# Design review: an antibody Fv against an ArnR1-like winged helix-turn-helix protein

The starting design is an antibody Fv seated on a mostly helical face of an ArnR1-like winged helix-turn-helix protein from a Nitrososphaeria archaeon. Every structure and binding verdict here comes from computation rather than experiment.

Target sequence: MGRRGKIEIYMDILESALDGKGATNLSYRASLSYVQFQKSLEKLLDRGLLKIDDKTKLYKTTEHGRKLLKHWKKMERILGA

Starting design: VH: QVQLQQPGTELVKPGASVKLSCKASGYTFISASFHWVKQRPGQGLEWIGHISARYLIINYNEKFKRMATLTVDKSSSTAYMQLSSLTSEDSAVYYCARLELSDDIYEEYWGQGTSVTVSS VL: EIQMTQTTSSLSASLGDRVTISCRASQDIDGNLNWYQQKPDGTVKLLIYYANKLHSGVPSRFSGSGSGTDYSLTISNLEQEDIATYFCQQDYSLPFTFGGGTKLEIK

Computed backbone of the complex, before any changes:
């Protein structure tokens, strides 16, 4: 059991945010230090894989993010991870 | 070289407000998280809060939430902290620090601090 | 809120010595521990992040170690410019918190 790779971290966040999550809940589920969580959020927001709902302030995985997560899970199944 | 410019001193009357500046140069402003830290004379460091420049993600230490307000001005590459309703307990040095949020690079640099004195 | 404790508030050592400064967290912080140097003029610099990673431009005589709740900063071959106060800080959860500091004097 070792540290997750960067892509695994992103996919865990995207999966956790499928139904919308507040920052604190999402950070906890990601099992990251707050600084590493902050960096991951910036990347996912920049790439349009995650969004912030203006009204609720929840983080939610975008359609692009859902497609990427689906492909990653398919790749994982094929490679036996 | 990366520089965070803070004014050296601020003199303030009890009950007043002050807006402290932290002007960033030498790197990309938008990829930054600006952190603010208080140090009273001869004492340790207290984290006040942070603000990310691109998405304006803000968190406060609850201890400071009622008196501190964090903002950024992208056009001037400056982060600000407004402190309100000041008392003598708020006399301290206030540091800003910049954390780079992009990539795996861990870079964090501090300003020289602003000495705030609250006196009659 | 996670409390950070540096039980040694001041320390004296000679040039060329090796010193170790300790820091304890009130709960497991999974290596999310930074070390800062504050010079007498007030200048603050990050030395070590994530328990044992050297920040850019920091001399290799500084090193960090530890895990869980117990962490250490080691300074080998002390130099005059190492006169400073050293703070640990956790960045595991908000609010970020600092230890009380350890003042290093060279004698």

Binder residues carry HC (heavy chain) or LC (light chain) and are numbered sequentially along each chain. Unprefixed residues belong to the target.

HC His50, HC Asn59 and the third LC loop surround Tyr34. The third HC loop covers Val35, Gln38, Lys39 and Glu42, while the second reaches Glu42, Leu45 and Asp46.

## Step 1: HC Arg55, HC Ile101, HC Arg107

Arginine goes in place of HC Tyr55, which touches Glu42, Leu45 and Asp46; isoleucine in place of HC Leu101, against Gln38 and Glu42; and arginine in place of HC Glu107, which lacks steady contacts.

The variant looks like a far worse predicted binder than the starting design. No reliable pose emerges to explain why.

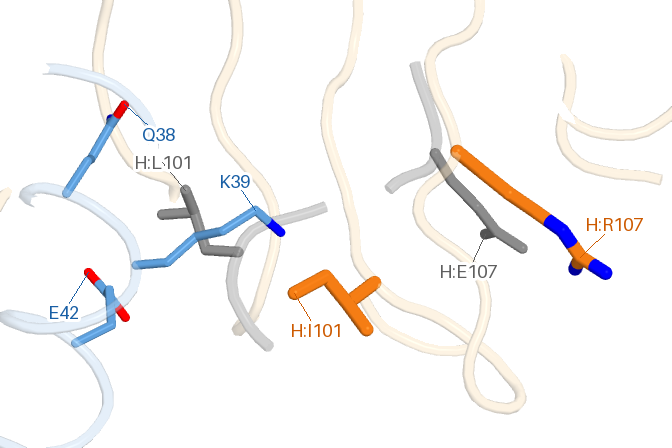
HC Ile101 and HC Arg107 are overlaid on the earlier pose, with old side chains gray, new ones orange and target Gln38, Lys39 and Glu42 blue. Dashes in these pictures mark polar contacts in a single prediction; only those that persist from model to model count as bonds in the text.

## Step 2: HC Ile54, LC His92, LC Phe94

Isoleucine goes in place of HC Arg54, salt-bridged to Glu42 and Asp46; histidine in place of LC Tyr92, on Ser33 and Tyr34; and phenylalanine in place of LC Leu94, against Tyr34.

The substitutions sharply reduce predicted affinity. Removing the charge beside two acids may contribute, but the pose is uncertain.

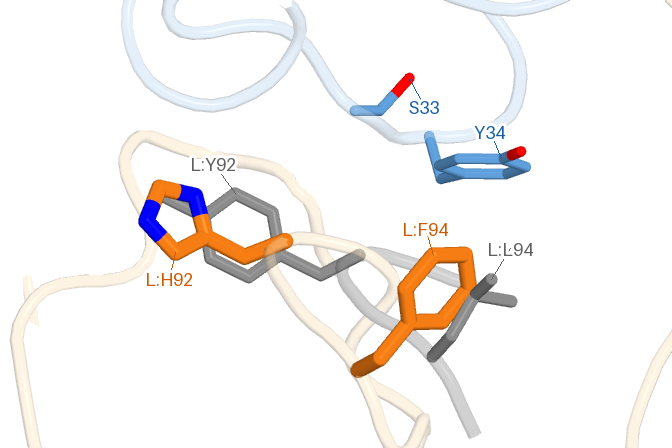
LC His92 and LC Phe94 appear with Ser33 and Tyr34.

## Step 3: HC Val102

Valine goes in place of HC Ser102, which grazes Lys39.

The prediction: a far worse binder. There is no dependable pose, though the loop may tolerate a branched, nonpolar side chain poorly here.

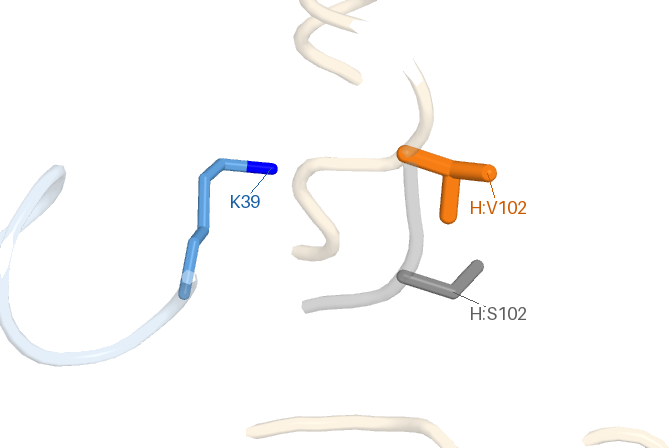
HC Val102 is overlaid on the earlier pose with Lys39.

## Step 4: HC Lys54

Lysine goes in place of HC Arg54, the partner of Glu42 and Asp46.

The computed call: about the same, so arginine stays. Lysine bridges only to Asp46, suggesting that one salt bridge suffices here.

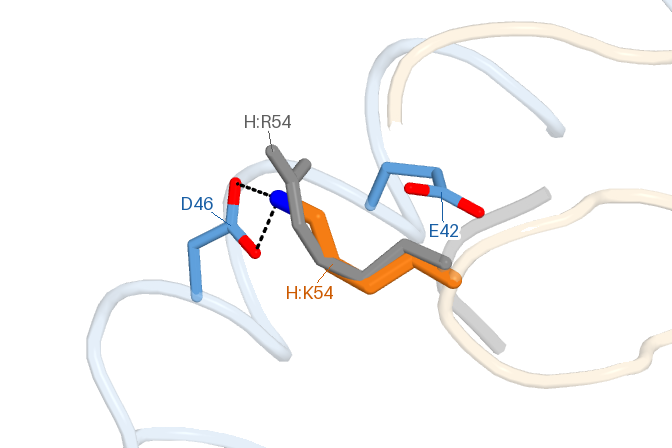
HC Lys54 appears with Glu42 and Asp46.

## Step 5: HC Leu55, LC Leu92

Leucine goes in place of both HC Tyr55, which lies against Glu42 and Leu45 and hydrogen-bonds to Asp46, and LC Tyr92, on Ser33 and Tyr34.

The result is a tighter predicted binder and becomes the running best. HC Leu55 nestles against Gln38, Leu41 and Glu42, its backbone hydrogen-bonding to Tyr59. HC Ser52 takes over a Gln38 bond from HC Ser33, and HC His50 releases Tyr34. LC Leu92 keeps its predecessor's contacts, including the backbone bond to Tyr34. The smaller HC side chain may fit the helix more closely, though neither edit is tested alone.

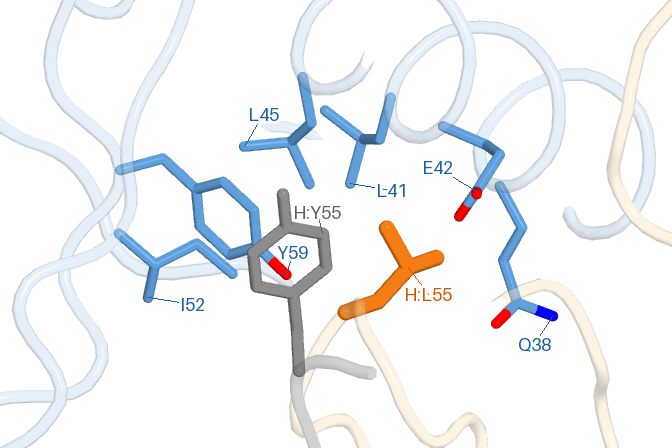
HC Leu55 appears with Gln38, Leu41, Glu42 and Tyr59, the old binder overlaid on the new pose.

## Step 6: HC Tyr105, LC Tyr94

Tyrosine goes in place of both HC Ile105, which brushes Lys39, and LC Leu94, against Tyr34.

With these edits, modelled association seems to deteriorate greatly. Both tyrosines keep those contacts, but HC Asn59 loses its hydrogen bond to Tyr34 and HC Ser52 its bond to Gln38. Tyr34 finds other partners, so added bulk may be shifting it.

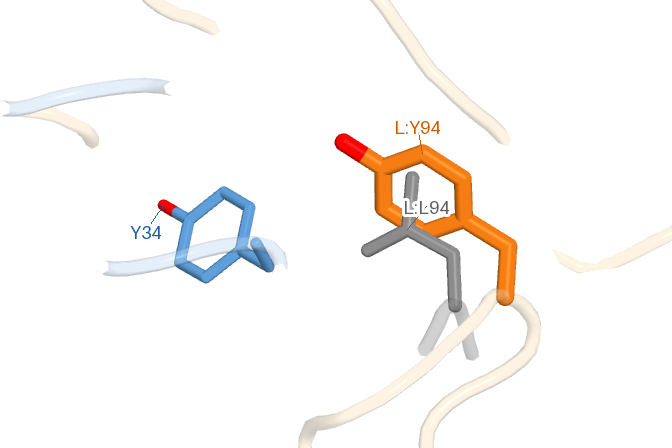
LC Tyr94 appears with Tyr34.

## Step 7: HC Thr30, HC Lys107, LC Ser32

Threonine goes in place of HC Ile30 and lysine in place of HC Glu107, neither in steady contact. Serine goes in place of LC Asn32, now only skimming Ser33.

The variant looks like a better predicted binder and is carried forward. The edited positions gain no contacts, but LC Asp91 regains a backbone hydrogen bond with Tyr34. The benefit may be indirect, through loop positioning.

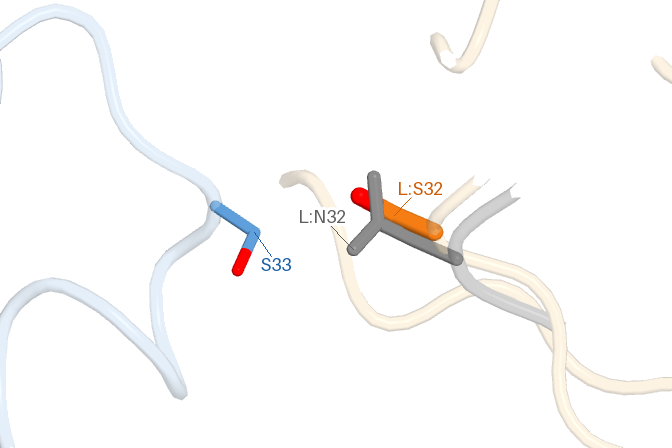
LC Ser32 appears with Ser33.

## Step 8: LC Pro94

Proline goes in place of LC Leu94, which rests on Tyr34.

The substitution enhances predicted affinity and joins the running best. Proline still meets Tyr34, and HC Leu56 picks up Lys57, although LC Asp91 and LC Phe96 lose their packing against Val35. Proline's compact ring restricts the backbone, plausibly steadying the loop while offering Tyr34 a nonpolar face.

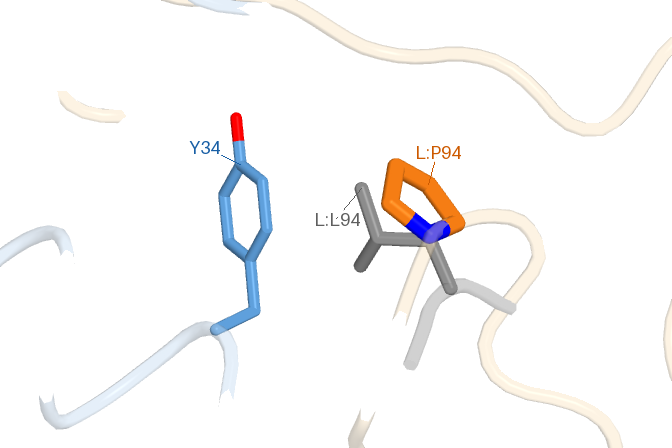
LC Pro94 appears with Tyr34.

## Step 9: HC Gly33, LC Asn92

Glycine goes in place of HC Ser33, which grazes Gln38, and asparagine in place of LC Leu92, now lightly touching Leu32, Ser33 and Tyr34.

The prediction: a much worse binder. Glycine makes no steady contact, while asparagine bonds to Tyr34 through its backbone. Despite a new salt bridge to Lys43, contacts with Val35, Gln38 and Lys39 are lost elsewhere, perhaps because the loops settle differently.

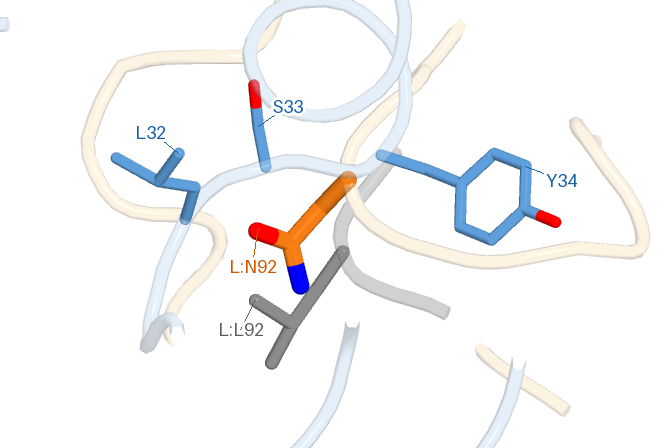
LC Asn92 appears with Leu32, Ser33 and Tyr34.

## Step 10: HC Lys54, HC Tyr101, LC Trp30

Lysine goes in place of HC Arg54, paired with Glu42 and Asp46; tyrosine in place of HC Leu101, against Gln38 and Glu42; and tryptophan in place of LC Asp30, salt-bridged to Arg3.

The computed call: far worse. Lysine holds Asp46 and tyrosine covers more of the helix, but tryptophan finds no steady partner. Salt bridges to Arg3, Lys6 and Glu42 disappear, which may outweigh the added packing.

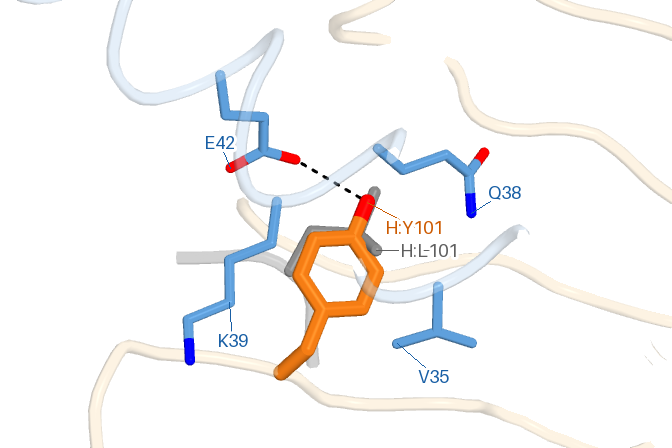
HC Tyr101 appears with Val35, Gln38, Lys39 and Glu42.

## Step 11: HC Phe55, HC Ile56

Phenylalanine goes in place of HC Leu55, which meets Gln38, Leu41, Glu42 and Tyr59, and isoleucine in place of HC Leu56, against Asp54 and Lys57.

This pair yields a far looser predicted binder than the running best. Phenylalanine has no steady contact, and isoleucine moves onto Leu45, Ile52 and Tyr59. The loop appears to slip, possibly because the ring fits leucine's site poorly.

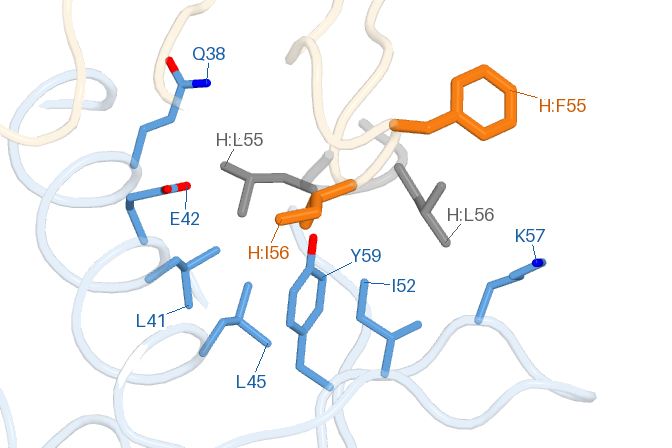
HC Phe55 and HC Ile56 appear with Leu41, Leu45, Ile52 and Tyr59.

## Step 12: HC Ala33, HC Met105, LC Arg94

Alanine goes in place of HC Ser33 and methionine in place of HC Ile105, which brush Gln38 and Lys39 respectively. Arginine goes in place of LC Pro94, against Tyr34.

With these edits, predicted association seems to deteriorate severely. No trustworthy pose results; losing proline is a plausible but unisolated cause.

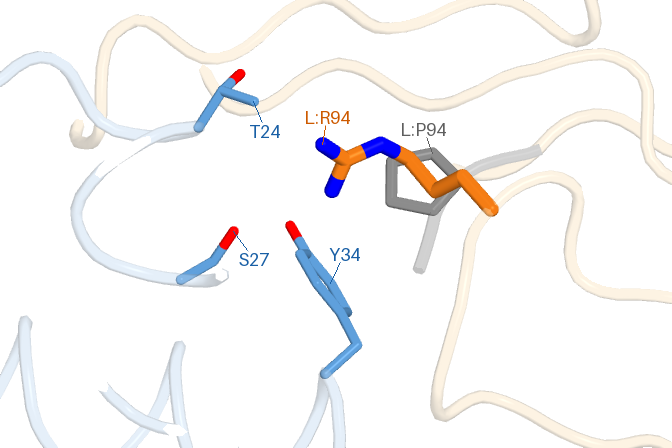
LC Arg94 appears with Thr24, Ser27 and Tyr34.

## Step 13: HC Ile101, LC Ile92

Isoleucine goes in place of both HC Leu101, against Gln38 and Glu42, and LC Leu92, which skims Leu32, Ser33 and Tyr34.

The variant looks like a worse predicted binder than the running best. LC Ile92 keeps the light contacts, but HC Ile101 merely grazes the helix, and LC Tyr50 loses its hydrogen bond to Arg3. Branching nearer the backbone may spoil the helix packing.

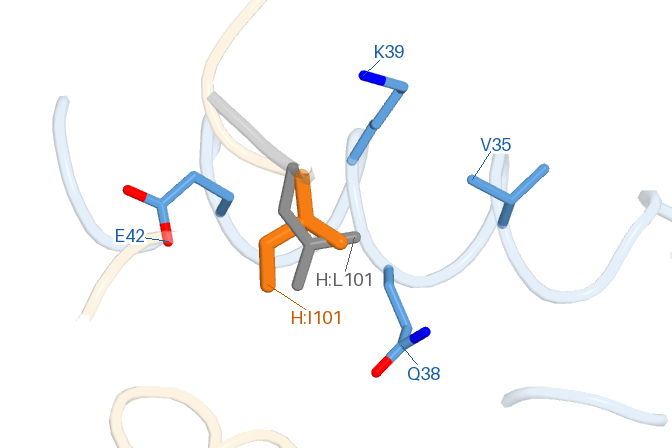
HC Ile101 appears with Val35, Gln38, Lys39 and Glu42.

## Step 14: HC Lys54, HC Ile101, LC Tyr92

Lysine goes in place of HC Arg54, bridging Glu42 and Asp46; isoleucine in place of HC Leu101, on Gln38 and Glu42; and tyrosine in place of LC Leu92, brushing Leu32 through Tyr34.

The substitutions greatly reduce computed affinity. Tyrosine engages Ser33 and Tyr34, but lysine bridges only to Asp46 and isoleucine hardly reaches the helix. Neighbouring contacts with Val35, Gln38 and Lys39 also go, suggesting a broadly loosened fit.

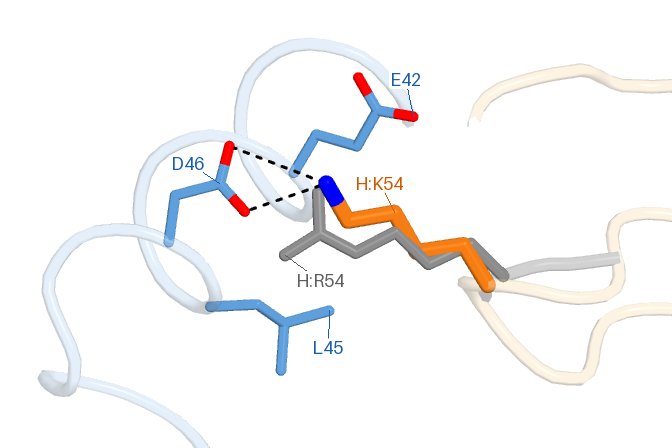
HC Lys54 appears with Glu42, Leu45 and Asp46.

## Step 15: HC Phe55, LC Gln91

Phenylalanine goes in place of HC Leu55, on Gln38, Leu41, Glu42 and Tyr59, and glutamine in place of LC Asp91, backbone-bonded to Tyr34.

The prediction: a far worse binder. Phenylalanine here lies against Leu41, Glu42 and Leu45 and keeps the Tyr59 bond, while glutamine loses the Tyr34 bond. That loss, the ring's bulk or both may be responsible.

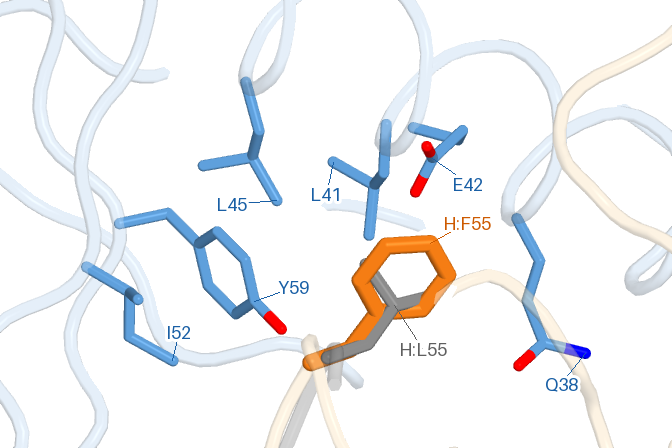
HC Phe55 appears with Leu41, Glu42, Leu45 and Tyr59.

## The resulting design and what the target wants

The overall best combines steps 5, 7 and 8: HC Thr30, HC Leu55, HC Lys107, LC Ser32, LC Leu92 and LC Pro94. It has a confident pose and is predicted to bind far better than the start.

Final design: VH: QVQLQQPGTELVKPGASVKLSCKASGYTFTSASFHWVKQRPGQGLEWIGHISARLLIINYNEKFKRMATLTVDKSSSTAYMQLSSLTSEDSAVYYCARLELSDDIYKEYWGQGTSVTVSS VL: EIQMTQTTSSLSASLGDRVTISCRASQDIDGSLNWYQQKPDGTVKLLIYYANKLHSGVPSRFSGSGSGTDYSLTISNLEQEDIATYFCQQDLSPPFTFGGGTKLEIK

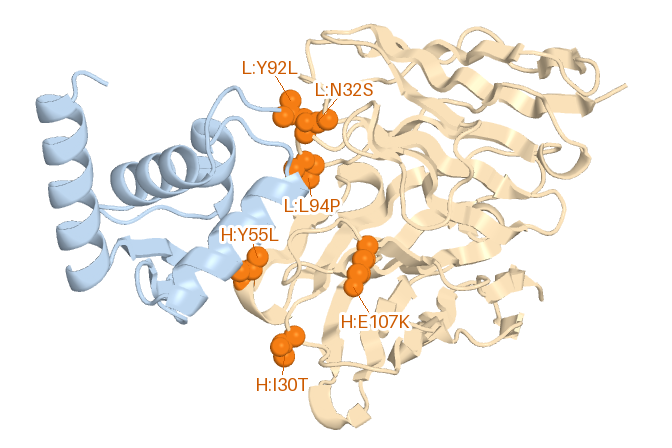
The final complex shows the target pale blue, the binder pale orange and the changed side chains as orange spheres.

Along the helix, the predictions favor leucines at HC 55 and HC 101, with a positive charge at HC 54 facing Glu42 and Asp46. Arginine reaches both acids, though lysine alone is about neutral in the starting design. HC Ser52 hydrogen-bonds to Gln38, HC Leu99 and HC Tyr106 cover Val35, and the third HC loop's backbone holds Lys39.

Around Tyr34, they favor compact LC Pro94, aromatic LC Phe96 and hydrogen bonds from HC Asn59 and the LC Asp91 backbone. Acidic LC Asp30 and HC Asp104 complement Arg3 and Lys6.

They disfavor valine at HC 102. On the weaker evidence of combined edits, they also disfavor phenylalanine or arginine at HC 55, isoleucine or tyrosine at HC 101, large side chains at LC 94, and trading salt bridges for bulk.